Mutating a minibinder against Erwinia pullulanase

The target is pullulanase from Erwinia, possibly a single domain of it: MGALVLLTGCQQNIHRTKDVQSGAIPAVEQQVQQLSAIAGGSYYLKEKCHRSDLPSNEQLLAQVVALGAQRGWPTNAEEYQQLSVKSEKVFKALVADGTPVEQQCRYFNQNISHFFQQ

Starting binder: MKRKAYKAKVKDENGNEYPAYIEIKYGIIYLYVRKGGRLYRNRYFLDEFEMLDENSYSGELDLYDDDDDELIEEELFIYFNLKDEEEYDID

All structures and binding effects described here are computed predictions, not measurements.

1. In the starting binder, our first baseline, Met51 on strand 5 makes a backbone-to-backbone hydrogen bond with target Ala24 and touches Pro26, while its neighbour Leu52 grazes target Ser22 and Ala24. What do M51E and L52H do?

Prediction: A large predicted loss, so the baseline stays. The binder can no longer be placed reliably on the target. Charged glutamate may suit the nonpolar alanine and proline poorly, though either mutation could be responsible.

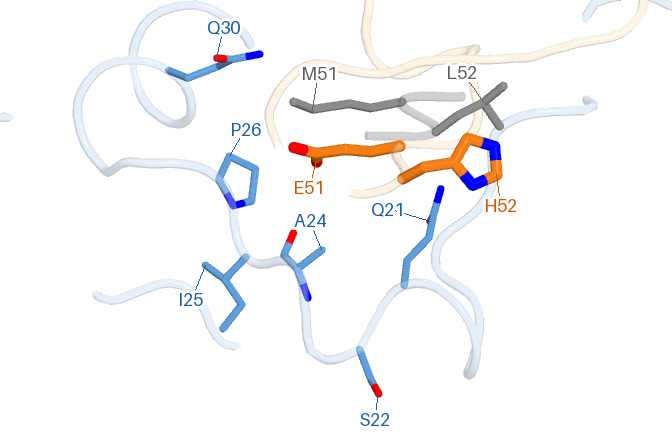
M51E and L52H near target Ser22, Ala24 and Pro26, with old side chains gray, new ones orange and target residues blue. Throughout, dashed lines are the polar contacts of just the one model drawn; the text counts only contacts that most of the models share.

2. Binder loop residue Tyr26 rests against target Lys89 and Ala93, and its backbone hydrogen-bonds to Gln33. What if Y26N accompanies M51Y, beside target Ala24 and Pro26?

Prediction: Predicted binding is about unchanged, and neither mutation is kept. Asn26 retains only the backbone bond. Tyr51 adds contact with target Ile25 but loses the bond to Ala24. The effects may be small or may cancel.

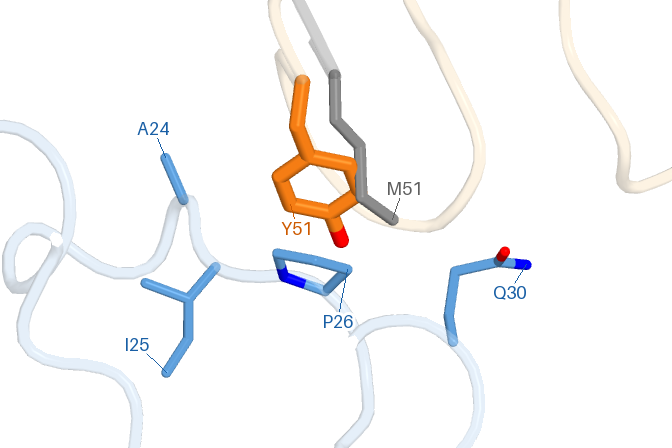
M51Y beside target Ala24, Ile25 and Pro26.

3. Phe45, on binder strand 4, sits among target Ala37, Ile38, Gly41, Phe108, Asn111, Ile112 and Phe115. Binder Glu50, on strand 5, touches target Gly23. How do F45L and E50D fare?

Prediction: Predicted affinity is far lower, and the baseline stands. Leu45 keeps only Ala37 and Ile112 from that pocket, adding a backbone bond to target Tyr107, while Asp50 has no lasting contact. Leucine is probably too small to replace the ring.

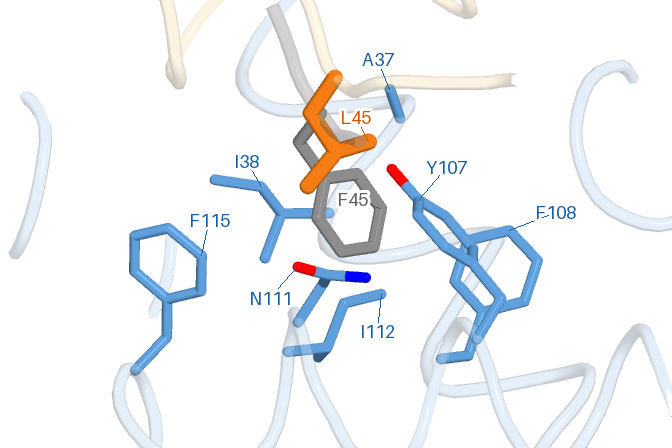
F45L among target Ala37, Ile38, Phe108 and Ile112.

4. Ile28, on binder strand 3, touches target Ala37 and Phe108, which also line the pocket around binder Phe45. What follows from I28W with F45Y?

Prediction: The design is predicted to bind much more weakly and is dropped. The binder shifts, with Trp28 reaching target Val90 and Leu94, and Tyr45 losing target Gly41, Phe108 and Ile112. Extra bulk at either position, or the cost of burying a hydroxyl, could explain this.

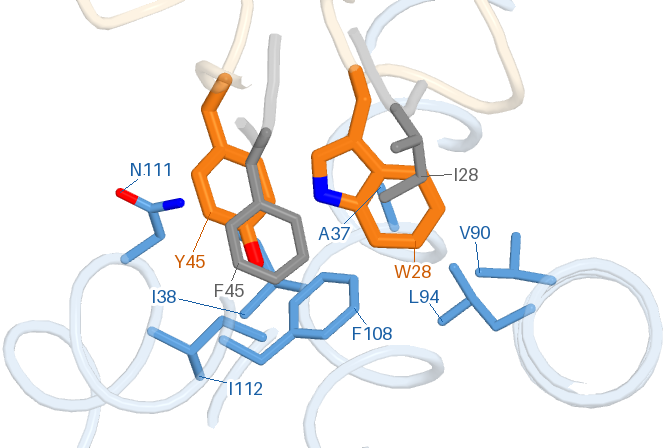
I28W and F45Y with target Ala37, Val90, Leu94 and Phe108.

5. On binder strand 4, Arg43 hydrogen-bonds to target Thr99, lies against Tyr107 and Phe108, and bonds through its backbone to Asn111, which binder Tyr44 just brushes. What happens with R43Y and Y44R?

Prediction: Predicted binding is greatly reduced, so both are discarded. Tyr43 bonds to target Gln104 and touches Tyr107, while Arg44 finds no stable partner. Binder Tyr30 loses its hydrogen bond to target Asp97, suggesting that the swap disturbs the surrounding fit.

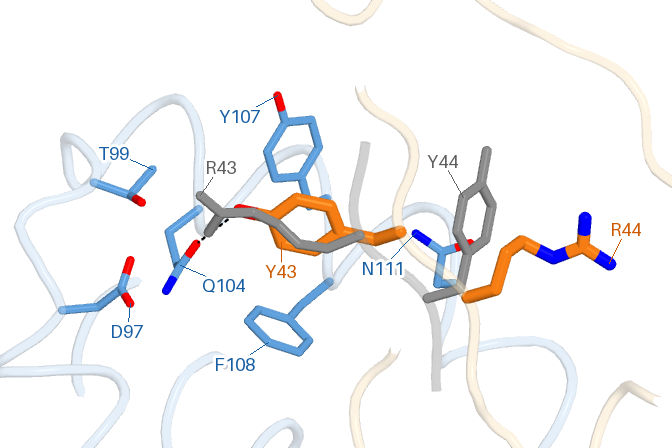
R43Y and Y44R near target Thr99, Gln104, Tyr107 and Asn111.

6. Binder loop residue Asp47 forms a salt bridge with target Arg71 and touches Ile38 and Phe115. What does D47A do together with M51Y, next to target Ala24 and Pro26?

Prediction: A predicted gain, making this the baseline. Ala47 keeps both nonpolar contacts and hydrogen-bonds to Arg71 through its backbone. Tyr51 spans target Ala24, Ile25 and Pro26, and binder Tyr57 gains a bond to target Gln34. Removing a charge from hydrophobic surroundings may outweigh the lost salt bridge, although neither mutation is tested alone.

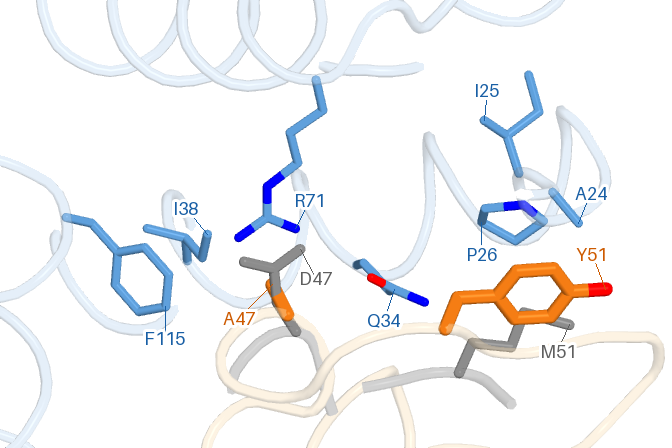
D47A and M51Y with target Ile25, Pro26, Ile38, Arg71 and Phe115.

7. In the binder's loops, Gly27 skims target Gln33 and Ala37, and Glu48 leans on target Asn111 and Phe115. What is the effect of G27I with E48K?

Prediction: Predicted affinity is much lower, and the baseline holds. No dependable bound arrangement emerges, so contacts cannot explain it. Branched isoleucine may distort a turn that glycine allows, or the charge reversal may be unfavorable.

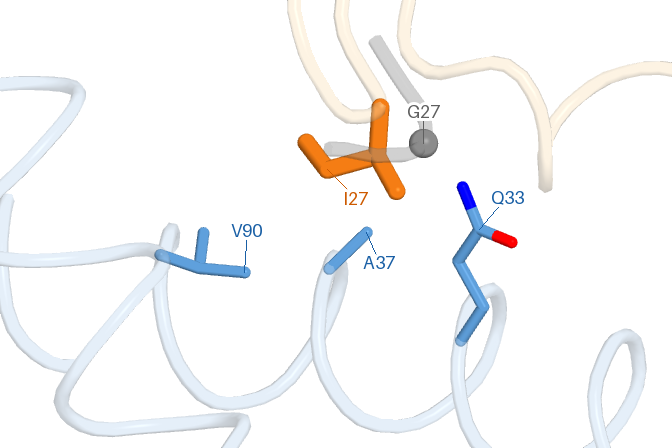
G27I near target Gln33, Ala37 and Val90.

8. Binder Ile28 now touches target Leu94 and Phe108. Binder Tyr57, on strand 6, bonds to target Gln34, and binder loop residue Asp67 grazes target Arg106. How do I28F, Y57Q and D67E compare?

Prediction: The design is predicted to bind more weakly and is set aside. Phe28 adds target Ala37 and Val90, but the binder shifts and its Arg43 loses bonds to target Thr99 and Asn111. Gln57 gives up the Gln34 bond, and Glu67 holds no contact. The larger ring may push the binder out of position.

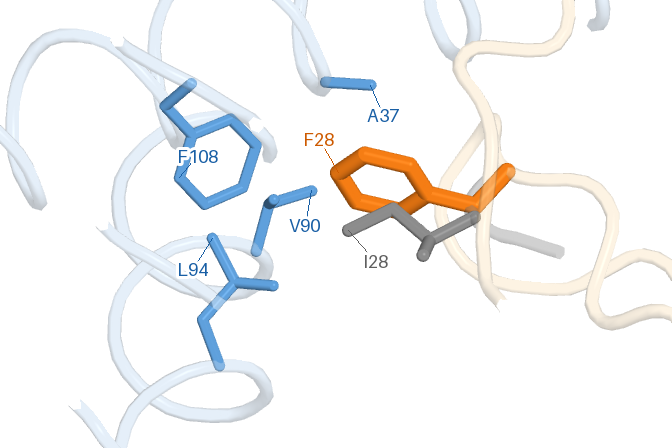
I28F among target Ala37, Val90, Leu94 and Phe108.

9. Binder Tyr26 now lies against target Val90 and Ala93, and binder loop residue Leu46 against target Gln34. What comes of Y26N with L46S?

Prediction: A predicted loss, leaving the baseline in place. Asn26 keeps the backbone bond to target Gln33 but loses the ring's contacts, while Ser46 still touches Gln34. Since design 2 tolerates Y26N, the smaller, polar serine is the likelier cause.

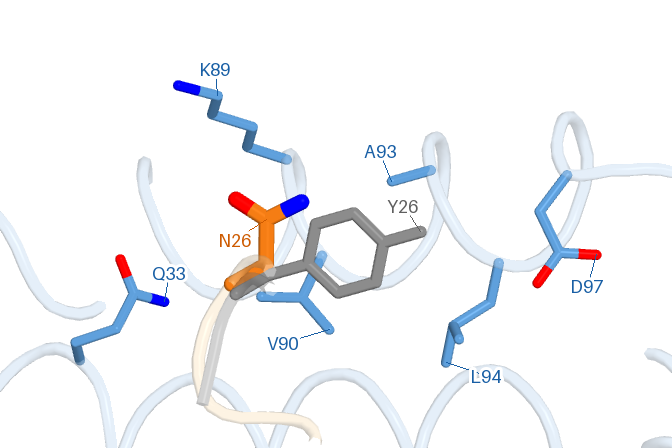
Y26N near target Gln33, Val90 and Ala93.

10. Binder loop residue Asp69 makes a salt bridge with target Arg106 and a hydrogen bond with Gln110. Binder Gly27 only skims target Gln33 and Ala37. What do G27F and D69Q bring?

Prediction: Predicted binding is reduced, and neither is retained. Phe27 rests on Gln33, while Gln69 touches Arg106 without either polar interaction. Losing the charge may matter, but design 7 also raises suspicion about replacing the glycine.

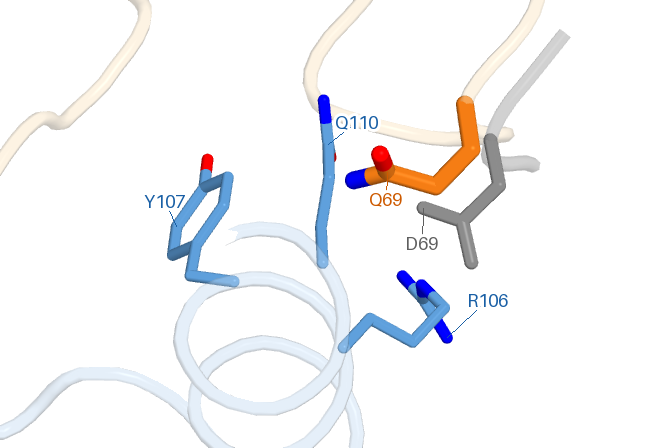
D69Q beside target Arg106, Tyr107 and Gln110.

11. Binder Phe45 fills its hydrophobic pocket, Leu52 brushes target Ala24, and binder Asp69 pairs with target Arg106. What results from F45H, L52A and D69E?

Prediction: A large predicted loss, with no reliable placement of the binder, so all three are dropped. Putting the smaller, more polar histidine in the pocket is the likeliest cause, though its effect is not isolated.

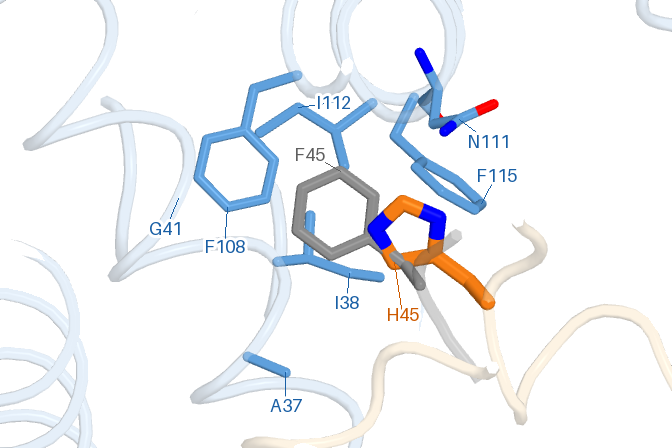
F45H among target Ile38, Phe108, Ile112 and Phe115.

12. Binder Tyr44 lightly touches target Asn111, while binder Glu48 contacts target Asn111 and Phe115. How does the design respond to Y44F and E48D?

Prediction: Predicted affinity is about the same, and the baseline stays. Phe44 remains marginal, and Asp48 keeps Phe115 while bonding to target His114. Binder Arg43 loses its salt bridge to target Asp97. Neither the tyrosine hydroxyl nor glutamate's length seems essential.

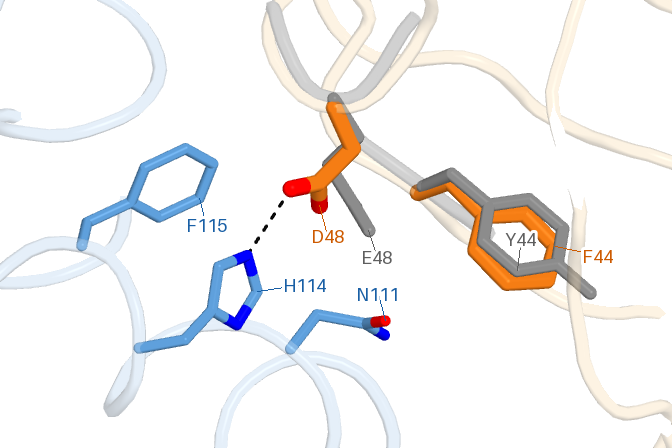
Y44F and E48D near target Asn111, His114 and Phe115.

13. Binder Ile28 meets target Leu94 and Phe108, and binder Ala47 meets target Ile38, Phe115 and Arg71. What about I28P with A47S?

Prediction: The design is predicted to bind far more weakly and is discarded. Pro28 keeps the same partners, but the binder moves and Ser47 touches only target Gln34. Proline lacks a backbone NH and may disrupt strand 3, while serine may suit the nonpolar patch less well than alanine.

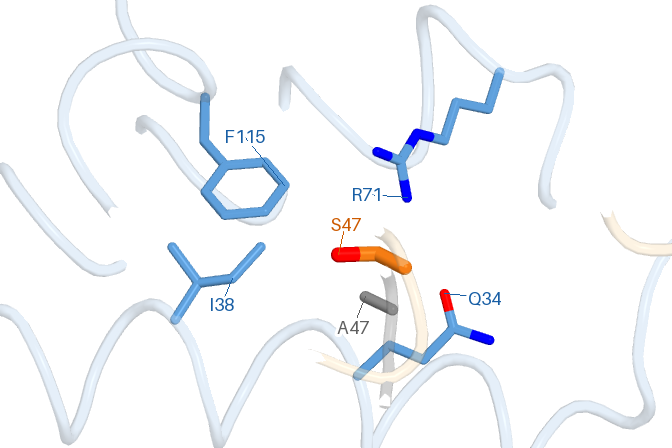
A47S with target Gln34, Ile38, Arg71 and Phe115.

14. Binder Tyr51 covers target Ala24, Ile25 and Pro26. Binder loop residue Asp66 hydrogen-bonds to target Tyr107 and, through its backbone, Arg106. What do Y51W and D66E do?

Prediction: Predicted binding is essentially unchanged, and neither is carried forward. Trp51 covers the same stretch, so a larger ring apparently adds little. Glu66 keeps the backbone bond and touches Tyr107 without bonding to it.

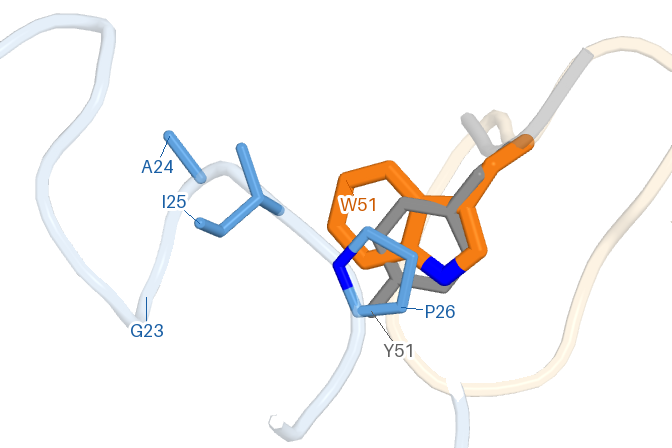
Y51W beside target Ala24, Ile25 and Pro26.

15. Binder Arg43 now forms a salt bridge with target Asp97, bonds to Thr99, Gln104 and Asn111, and touches Tyr107. Binder Tyr26 rests on target Val90 and Ala93. What follows from Y26N with R43I?

Prediction: The design is predicted to bind more tightly and becomes the baseline. Ile43 keeps Tyr107 and the backbone bond to Asn111, and Asn26 keeps its bond to target Gln33. Binder Arg41 gains hydrogen bonds to target Thr99 and Tyr107, and binder Asn42 also bonds to Tyr107. Compact, strand-favoring isoleucine may let these neighbours settle against the target.

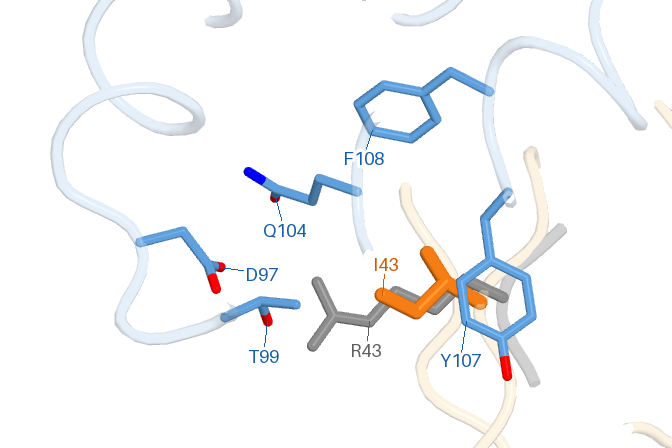
R43I near target Asp97, Thr99, Gln104 and Tyr107.

16. In this baseline, binder Tyr44 grazes target Asn111, and binder Asp69 simply rests against target Arg106. How do Y44W and D69F fare?

Prediction: Predicted affinity is roughly level, so the baseline remains. Trp44 meets Asn111 more fully, and Phe69 touches target Gln103, Arg106 and Tyr107. Added contact with these largely polar residues appears to offer little.

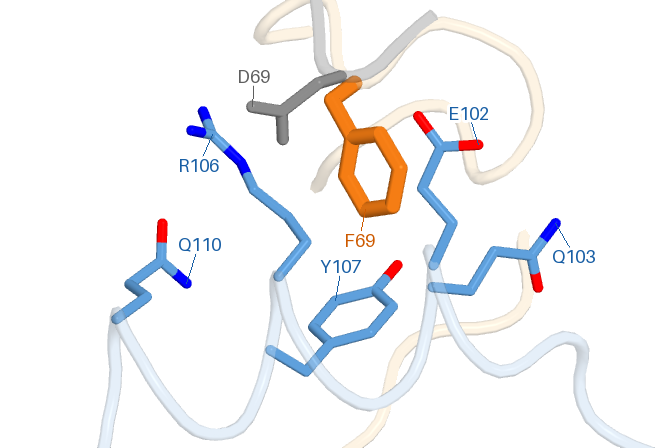
D69F beside target Gln103, Arg106 and Tyr107.

17. Binder Glu48 hydrogen-bonds to target Asn111 and touches Phe115. Binder Phe77 and Glu86, on strands 7 and 8, make no persistent target contact. What is the effect of E48G, F77Y and E86K?

Prediction: Predicted binding is improved, and all three enter the baseline. Gly48 only brushes Phe115, Tyr77 and Lys86 stay off the interface, and binder Ile28 regains target Phe108. The contacts do not readily explain the gain; a freer loop or a less negative binder might contribute.

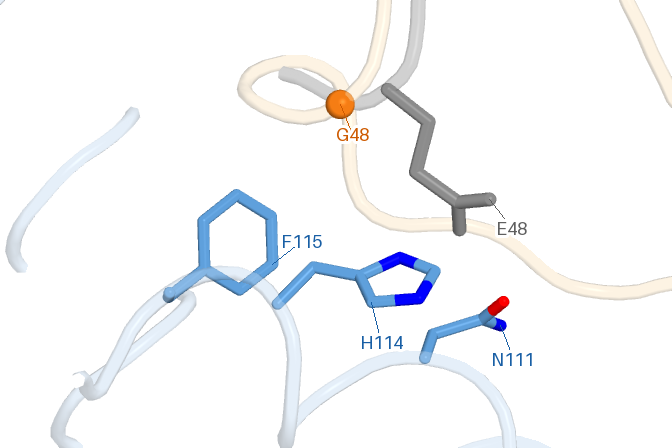
E48G near target Asn111, His114 and Phe115.

18. Binder Phe45 still fills its pocket, reaching target Gly41 and Ile112, while binder loop residue Tyr64 skims target Tyr107 and Gln110. What happens with F45Y and Y64L?

Prediction: Predicted affinity is lower, and neither is kept. Tyr45 loses Gly41 and Ile112, as in design 4, suggesting that the pocket accommodates a hydroxyl poorly. Leu64 has no lasting contact, and binder Asp66 loses its bond to target Tyr107, which may also matter.

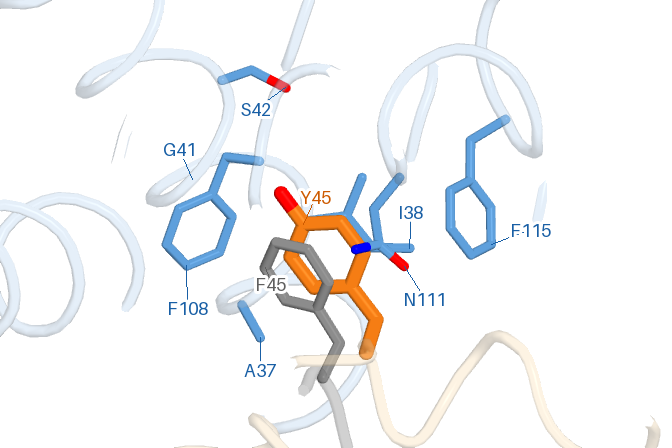
F45Y among target Ala37, Ile38, Gly41 and Phe108.

The best overall is design 17, predicted to bind far more tightly than the start. It carries Y26N, R43I, D47A, E48G, M51Y, F77Y and E86K: MKRKAYKAKVKDENGNEYPAYIEIKNGIIYLYVRKGGRLYRNIYFLAGFEYLDENSYSGELDLYDDDDDELIEEELYIYFNLKDEKEYDID

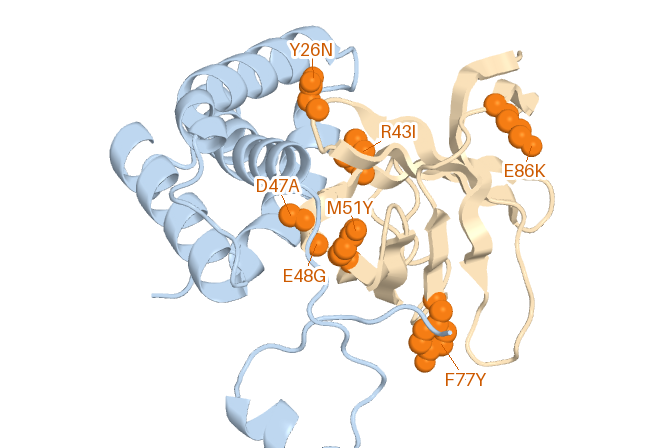
The final complex, with the target pale blue, the binder pale orange and side chains that differ from the start as orange spheres.

The predictions favor a binder anchored by phenylalanine at position 45, in the hydrophobic pocket between the target's helices. Every design with leucine, histidine or tyrosine there shows a predicted loss. Around it they favor compact nonpolar side chains: Ile28 against target Phe108, Ile43 against target Tyr107, and Ala47 against target Ile38 and Phe115. Tyrosine or tryptophan at binder position 51 suits target Ala24 to Pro26. Hydrogen bonds from binder Tyr30, Arg41, Asn42, Tyr57 and Asp66 surround this core, while positions 26, 44 and 69 appear more permissive.

The predictions argue against aromatic rings or proline at binder position 28, bulky replacements for Gly27, serine at 46 or 47, and glutamate at 51. Because every design combines mutations, these preferences are inferences. Together they suggest that a close nonpolar fit matters more to this target than larger side chains or salt bridges.